Researcher: The target is a DUF1398 domain-containing protein: MNDQQRQIAQLCKKGAEDNTIDFSEIVKQLIKAGFDRYVVDFCTGNITYYLPNGESLTLKASEEKTPIAELFNIKAIQEAIKEAQLKVINYTYKGFCKKMMVAGCVGYMVSFLGKRAVYFGRTGETHVEYFPK

The starting binder is a nanobody: QVQLQESGGGSVQAGGSLRLSCVASGSTSDILVMDWYRQAPGKQRELVAGILTTGFTRYGDFVKGRFTISRDNAKNTVYLQMDSLKPEDTAVYYCAAFAFTSSGGFITYWGHGTQVTVSS

The two are predicted to dock like this:
């Protein structure tokens, strides 16, 4: 992994946290830099960016200390995703992450070729959200 | 706006080969993923293959190594090399381009499709 790829991942992470870069721009930047997916782990507070050859870069995300609920609340997860997609007034990525943790989501993966995000709970529940058709 | 034009379809005997092409024009720098889909009569459209602009590929389970997706970025063209064709591969094959928009979303552009017919 070269220094330009590391810099793009860092800029995308910061842009998401600061709400200065939206999701579609993040996906574009990561694809053009050569990444194929990323994984957010709310338990560790890490974001991991992957290249197709198996190389990865793990960055420390925001220091959110919201407890993760025991049960996976699919309705609350879907509502939080809908708010993010519609960019409701006062939407923030940090607020989205907090709502996901309160809803029992321990992390998610965004696959660029798969054009979807997969959200998961600690007991193996999943919710798949496809990118717009 | 992106326009897609497929070519290379036709009729072939089982075991034969065809190469499909899809030429993209317009705002091609917005394209992130190029896919081939197919749709047989009475069936849902299904993914055949996809390629990121950076070259990473995936295939539908039914392909089993018989098809290869590739790209020529200089020509804005994506290819599907189809080998060892079976009658079950008979379908209309569609090129699709997944592109970002400056308004904060994504859009999928579709080609018109090209017929592939494989006779036993």
């Amino acid at each position: 992994m070269n220094d330009q790829q590391r810099q793009i991942a860092q800029l995308c992470k910061k842009g998401a946290e600061d709400n200065t870069i939206d999701f579609s721009e993040i996906v574009k930047q990561l694809i053009k830099a050569g990444f194929d997916r990323y994984v957010v782990d709310f338990c560790t507070g890490n974001i991991t960016y992957y290249l197709p050859n198996g190389e990865s870069l793990t960055l420390k995300a925001s220091e959110e200390k919201t407890p993760i609920a025991e049960l996976f609340n699919i309705k609350a997860i879907q509502e939080a995703i809908k708010e993010a997609q519609l960019k409701v007034i006062n939407y923030t990525y940090k607020g989205f992450c907090k709502k996901m943790m309160v809803a029992g989501c321990v992390g998610y993966m965004v696959s660029f070729l798969g054009k979807r995000a997969v959200y998961f709970g600690r007991t193996g529940e999943t919710h798949v959200e496809y990118f717009p058709k | 706006q992106v326009q897609l034009q497929e070519s290379g379809g036709g009729s072939v005997q089982a075991g034969g080969s065809l190469r499909l092409s899809c030429v993209a024009s317009g705002s091609t720098s917005d394209i992130l993923v190029m896919d081939w889909y197919r749709q047989a009569p009475g069936k849902q459209r299904e993914l055949v293959a996809g390629i990121l602009t950076t070259g990473f590929t995936r295939y539908g389970d039914f392909v089993k190594g018989r098809f290869t997706i590739s790209r020529d970025n200089a020509k804005n063209t994506v290819y599907l090399q189809m080998d060892s064709l079976k009658p079950e591969d008979t379908a209309v094959y569609y090129c699709a381009a997944f592109a970002f928009t400056s308004s904060g979303g994504f859009i999928t552009y579709w080609g018109h499709g090209t017929q592939v017919t494989v006779s036993s």

Where do they meet?

Modeller: The site spans the target's helical F23, S24, V27, K28 and I31, strand residues D36 and K115, and loop residues including L113 and F131. Numbering is sequential along each chain, with no antibody scheme. Every structure and binding outcome here is a computer prediction rather than a measurement.

Researcher: The first round mutates the binder with V33I/T53D/R58L. V33 and T53 only graze the target, while R58 lies against target L113 and hydrogen-bonds to its backbone, near the positive K115 and R116. Better, worse or a tie?

Modeller: Far worse, by prediction. No reliable pose emerges, so contacts cannot explain it. Losing the hydrogen bond may contribute, but no mutation is isolated.

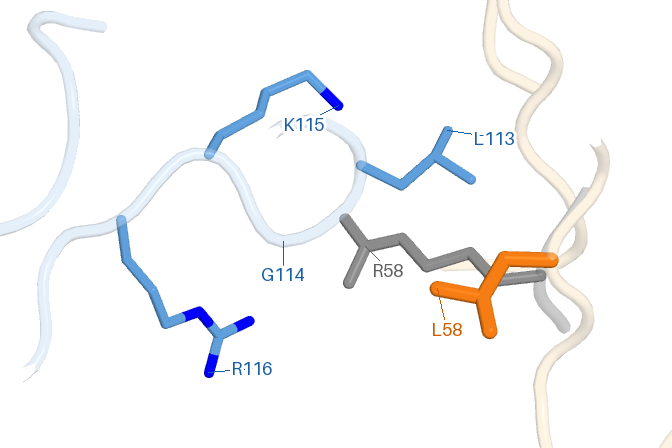
R58L is shown with the old side chain gray, the new one orange, and target L113, G114, K115 and R116 blue. Dashes in these pictures mark polar contacts in a single prediction; the discussion ignores those that don't recur across predictions.

Researcher: G104 in the binder's CDR3 brushes target D22 and S24, and T108 has no lasting contact. Is binding worse or better with G104S/T108S?

Modeller: Predicted binding is much worse. S104 holds no stable contact, and S108 just reaches target K133. The loop may need a backbone shape that glycine adopts easily, though T108S could also matter.

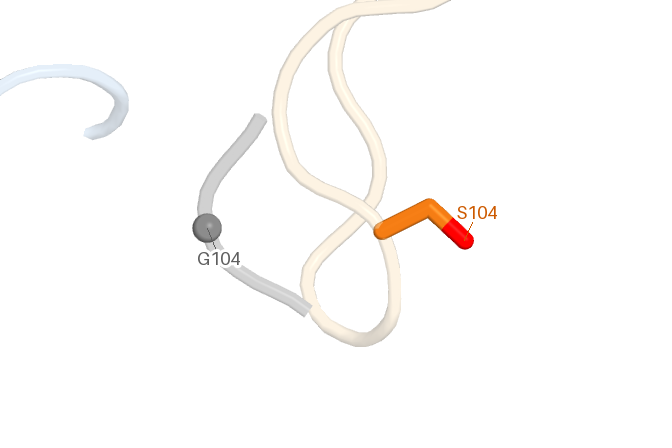
G104S is shown with the old binder laid onto the new pose and no target residue close enough to draw.

Researcher: Binder F98 rests against target K115 and F131, and binder F100 against target K28. Is F98Q/F100A favourable or unfavourable?

Modeller: Strongly unfavourable in the prediction, with no dependable pose. Aromatic rings can cover both other rings and the hydrocarbon stems of lysines, so removing them probably costs nonpolar packing.

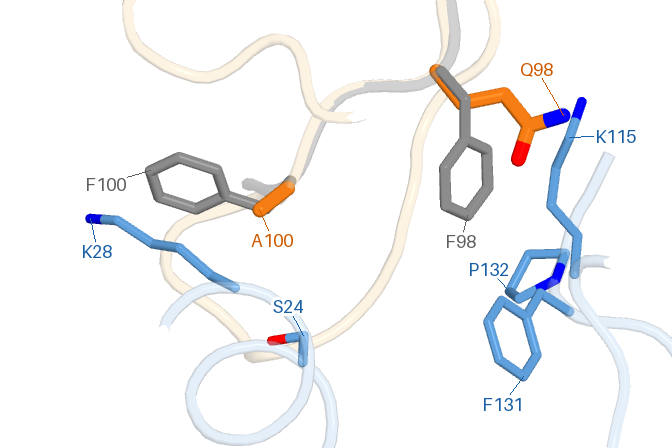
F98Q/F100A is laid onto the earlier pose beside target S24, K28, K115, F131 and P132.

Researcher: R58L/F98V replaces the arginine bonded to target L113 and the ring against target K115 and F131. How does it compare with the parent sequence?

Modeller: It probably underperforms by a wide margin, and its placement is uncertain. Valine stays hydrophobic but may be too short to replace the ring, although R58L could share the blame.

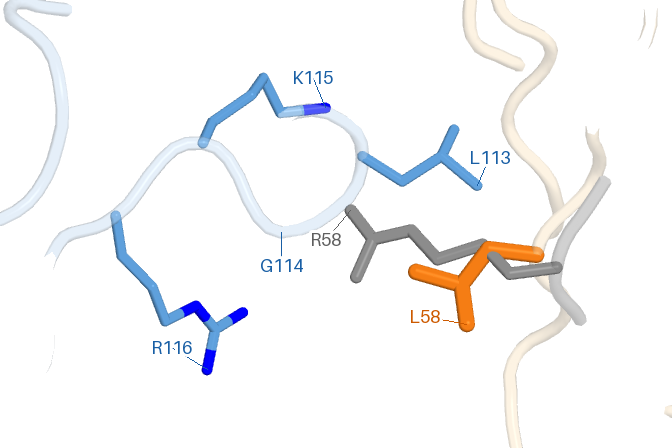
R58L is shown near target L113, G114, K115 and R116.

Researcher: Binder F56 contacts target D36, P52 and L113, while binder F106 nestles among target F23, S24, V27 and F131. Would switching to F56T/F106L improve our hit?

Modeller: No, a large predicted setback. T56 keeps target P52 and L113, but L106 retains only target S24. Leucine seems unable to fill that hydrophobic patch, though T56 also loses target D36.

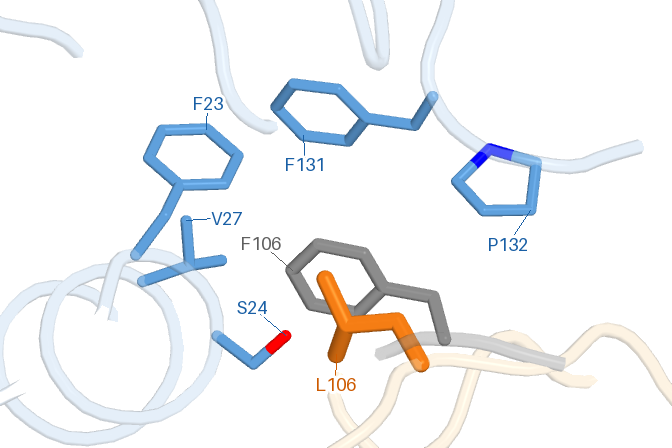
F106L is shown with target F23, S24, V27, F131 and P132.

Researcher: Binder L32 leans on target K28 and I31, binder S103 has no regular partner, and G104 skims the surface. Is L32S/S103R/G104P better, worse or tied?

Modeller: Far worse, as modelled. S32 keeps only target I31, and neither R103 nor P104 engages. Binder D30 gains a salt bridge to target K28 and binder F100 reaches target V27, but binder S29 loses its backbone hydrogen bond to target K32. Reduced packing or a stiffened loop may outweigh the gains.

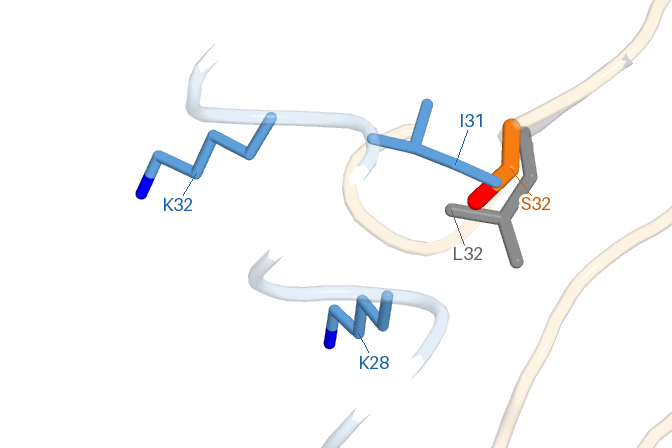
L32S is shown beside target K28, I31 and K32.

Researcher: F56N/G104S changes the ring against target D36, P52 and L113, and the glycine near target S24. Does binding get worse or better?

Modeller: It is predicted to get worse. N56 hydrogen-bonds to target D36 and keeps the other contacts, while S104 makes no lasting one. The new bond may not repay the cost of shedding water, or losing glycine may again be the problem.

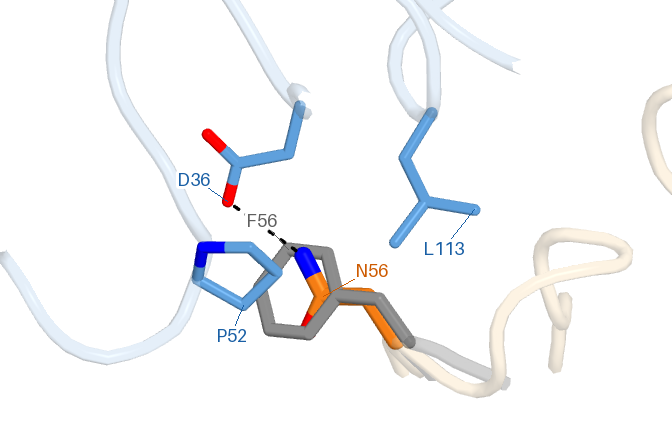
F56N is shown with target D36, P52 and L113.

Researcher: G104R/G105R/F106I replaces that same glycine, its neighbour whose backbone bonds to target S24, and the ring in the target's F23 patch. Favourable or unfavourable?

Modeller: Highly unfavourable, computationally, with no trustworthy pose. Bulky arginines may distort the loop, and isoleucine lacks the ring's broad face. The starting design remains the parent sequence.

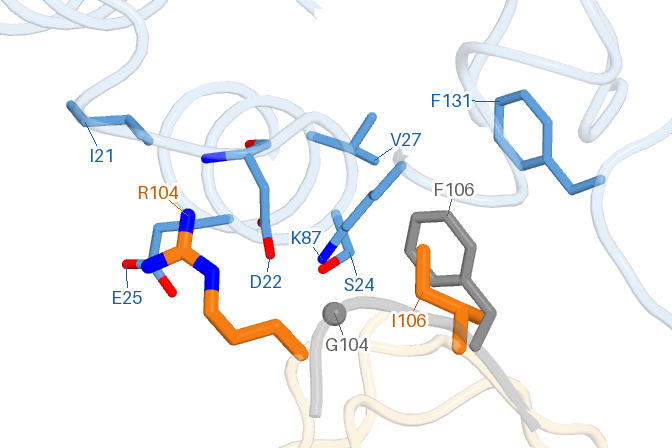
F106I and G104R are laid onto the earlier pose near target D22, S24, V27, K87 and F131.

Researcher: Binder S29 makes a backbone hydrogen bond to target K32, and binder F56 covers target D36, P52 and L113. How does S29D/F56L compare with the parent sequence?

Modeller: It probably outperforms it, and becomes the new parent sequence. Both positions keep their partners, so contacts alone don't explain the gain. Aspartate may suit the nearby target lysines, and leucine may fit more comfortably while staying nonpolar.

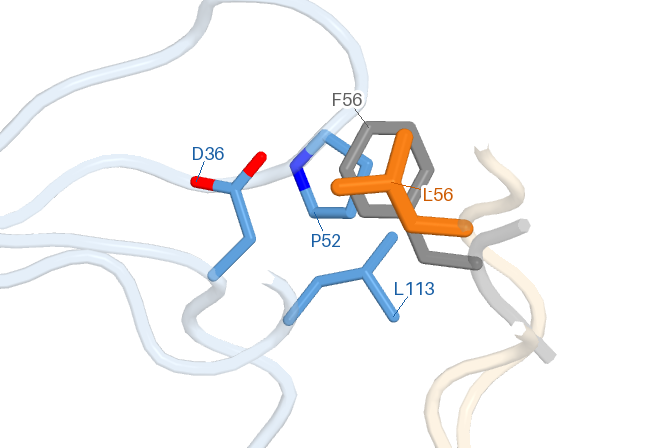
F56L is shown against target D36, P52 and L113.

Researcher: In this parent, T53 grazes target I31, R58 contacts target L113 near K115 and R116, and binder F100 lies along target S24, E25 and K28. Would adopting T53D/R58N/F100S help?

Modeller: Yes, a predicted improvement, and it becomes the parent sequence. N58 keeps target L113, D53 has no stable partner, and S100 only skims target S24 and K28. Binder D30 gains a salt bridge to target K28, and binder V33 meets target K115. Binder D29 loses its bond to target K32, and binder L52 loses target F112. Relief of charge repulsion at 58 is a plausible contributor, but the leucine variants suggest that removing the charge is no guarantee.

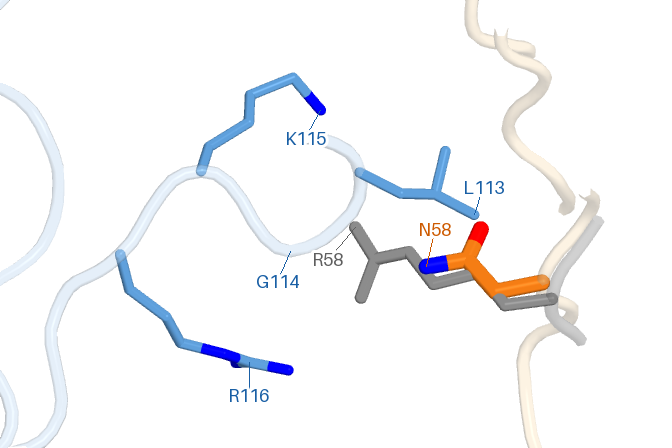
R58N is shown beside target L113, G114, K115 and R116.

Researcher: L56Y/N58R changes the leucine against target D36, P52 and L113, and the asparagine against L113. Better, worse or a tie?

Modeller: Much worse, by prediction. Both keep their partners, but R58 brings positive charge near target R116. Binder D53 gains target K32, while binder V33 loses target L113 and binder G105 loses its bond to target S24. Repulsion and extra bulk may together shift the binder.

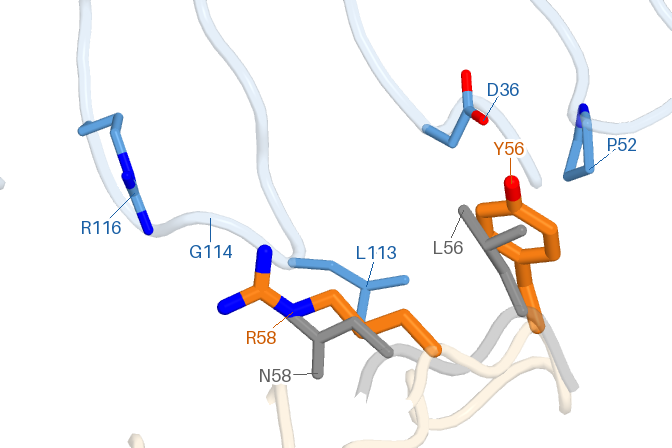
L56Y/N58R is shown with target D36, P52, L113, G114 and R116.

Researcher: Binder G50 brushes target L113, binder T54 meets target G34, and binder F106 contacts target F23, S24, V27, F131 and P132. Is binding worse or better with G50V/T54H/F106I?

Modeller: It is expected to be far worse, with no reliable pose to inspect. Larger CDR2 side chains may crowd the interface, and losing the ring at 106 is again a suspect.

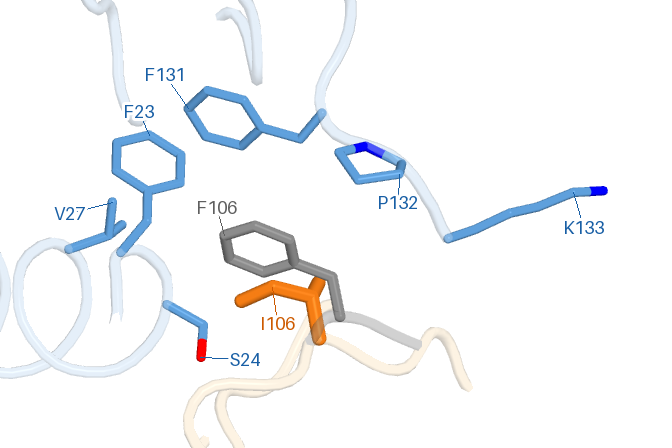
F106I is laid onto the earlier pose among target F23, S24, V27, F131, P132 and K133.

Researcher: Binder V33 now sits against target L113 and K115, and binder F98 against target K115 and F131. Is V33K/F98L favourable?

Modeller: It is predicted to be very unfavourable, and no clear binding mode appears. The new lysine would probably repel target K115, while leucine may cover target F131 less well.

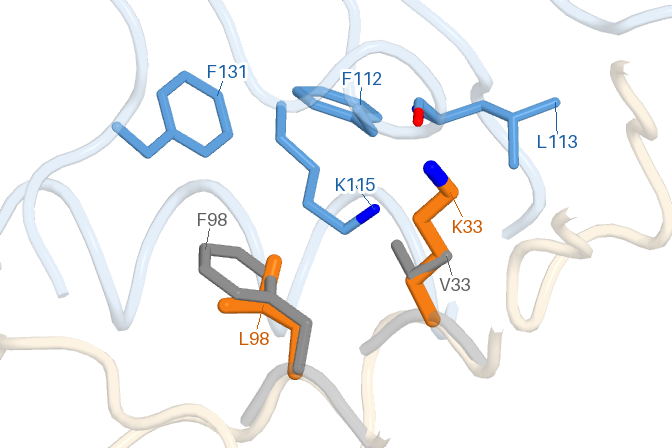
V33K/F98L is laid onto the earlier pose near target F112, L113, K115 and F131.

Researcher: L56Y/F98Y alters the side chains facing the target's D36, P52 and L113 patch and its K115 and F131 pair. How does it fare against the parent sequence?

Modeller: It probably falls far short, and cannot be placed with confidence. The added hydroxyls may lack room or bonding partners. Both L56Y variants fare badly, so F98Y cannot be singled out.

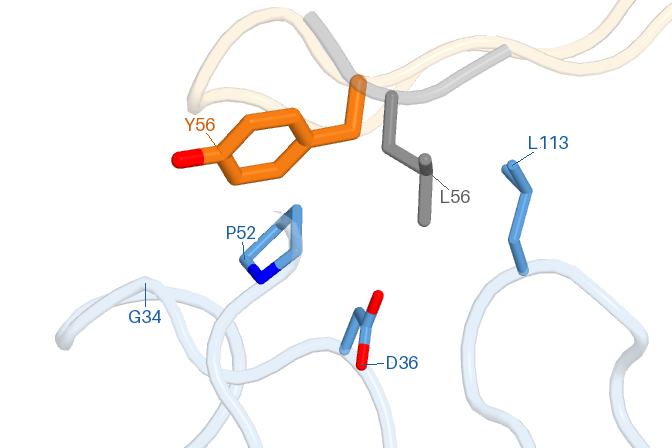
L56Y is shown with target G34, D36, P52 and L113.

Researcher: Binder D30 pairs with target K28, binder I51 grazes target L113, and binder L52 contacts target I31, D36 and L113. Would D30W/I51F/L52N improve the hit?

Modeller: No, a major computed setback, without a credible pose. It removes the salt bridge's negative charge and makes a hydrophobic contact polar, and the larger F51 may disturb the nanobody's own packing.

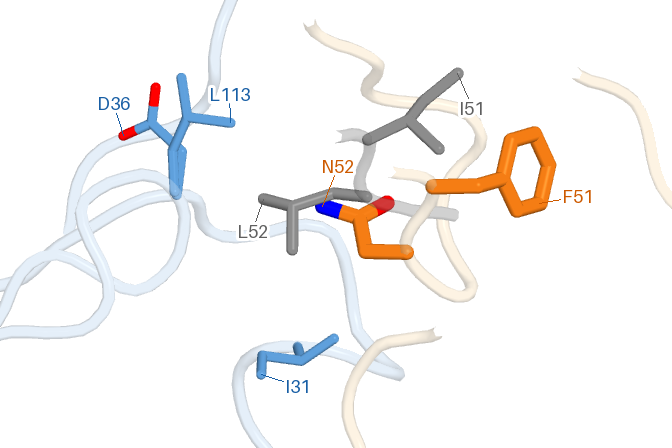
L52N and I51F are shown near target I31, D36 and L113.

Researcher: Which design is best overall?

Modeller: The predictions favour S29D/T53D/F56L/R58N/F100S, which ranks above the start and has a confidently modelled interface: QVQLQESGGGSVQAGGSLRLSCVASGSTDDILVMDWYRQAPGKQRELVAGILDTGLTNYGDFVKGRFTISRDNAKNTVYLQMDSLKPEDTAVYYCAAFASTSSGGFITYWGHGTQVTVSS

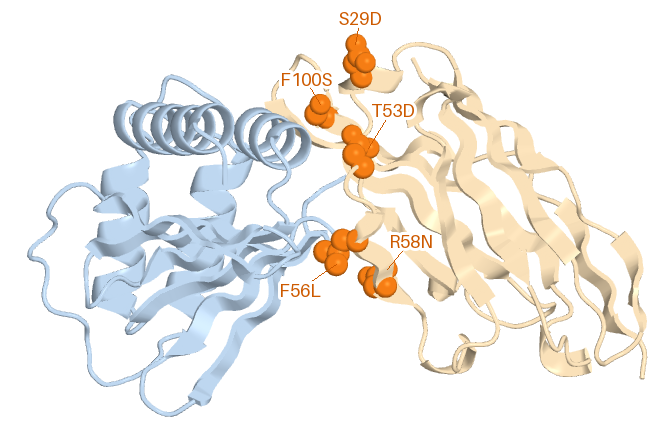
The final complex is shown with the target pale blue, the binder pale orange and side chains differing from the start as orange spheres.

Researcher: What does this target want from a binder?

Modeller: Every round combines mutations, so individual preferences are inferences. In CDR3, the predictions favour phenylalanine at 98 against target K115 and F131, and at 106 in the patch around target F23, V27 and F131. They favour glycines at 104 and 105, whose backbones bond to target S24, while the ring at 100 appears dispensable.

In CDR1 and CDR2, they favour aliphatic L32, V33, L52 and L56 across the surface around target I31 and L113, acidic D30 and D35 paired with target K28 and K115 respectively, and neutral, polar asparagine at 58. They argue against positive charge near target K115 and R116, tyrosine at binder position 56, and replacing the binder's F98, F106 or those loop glycines.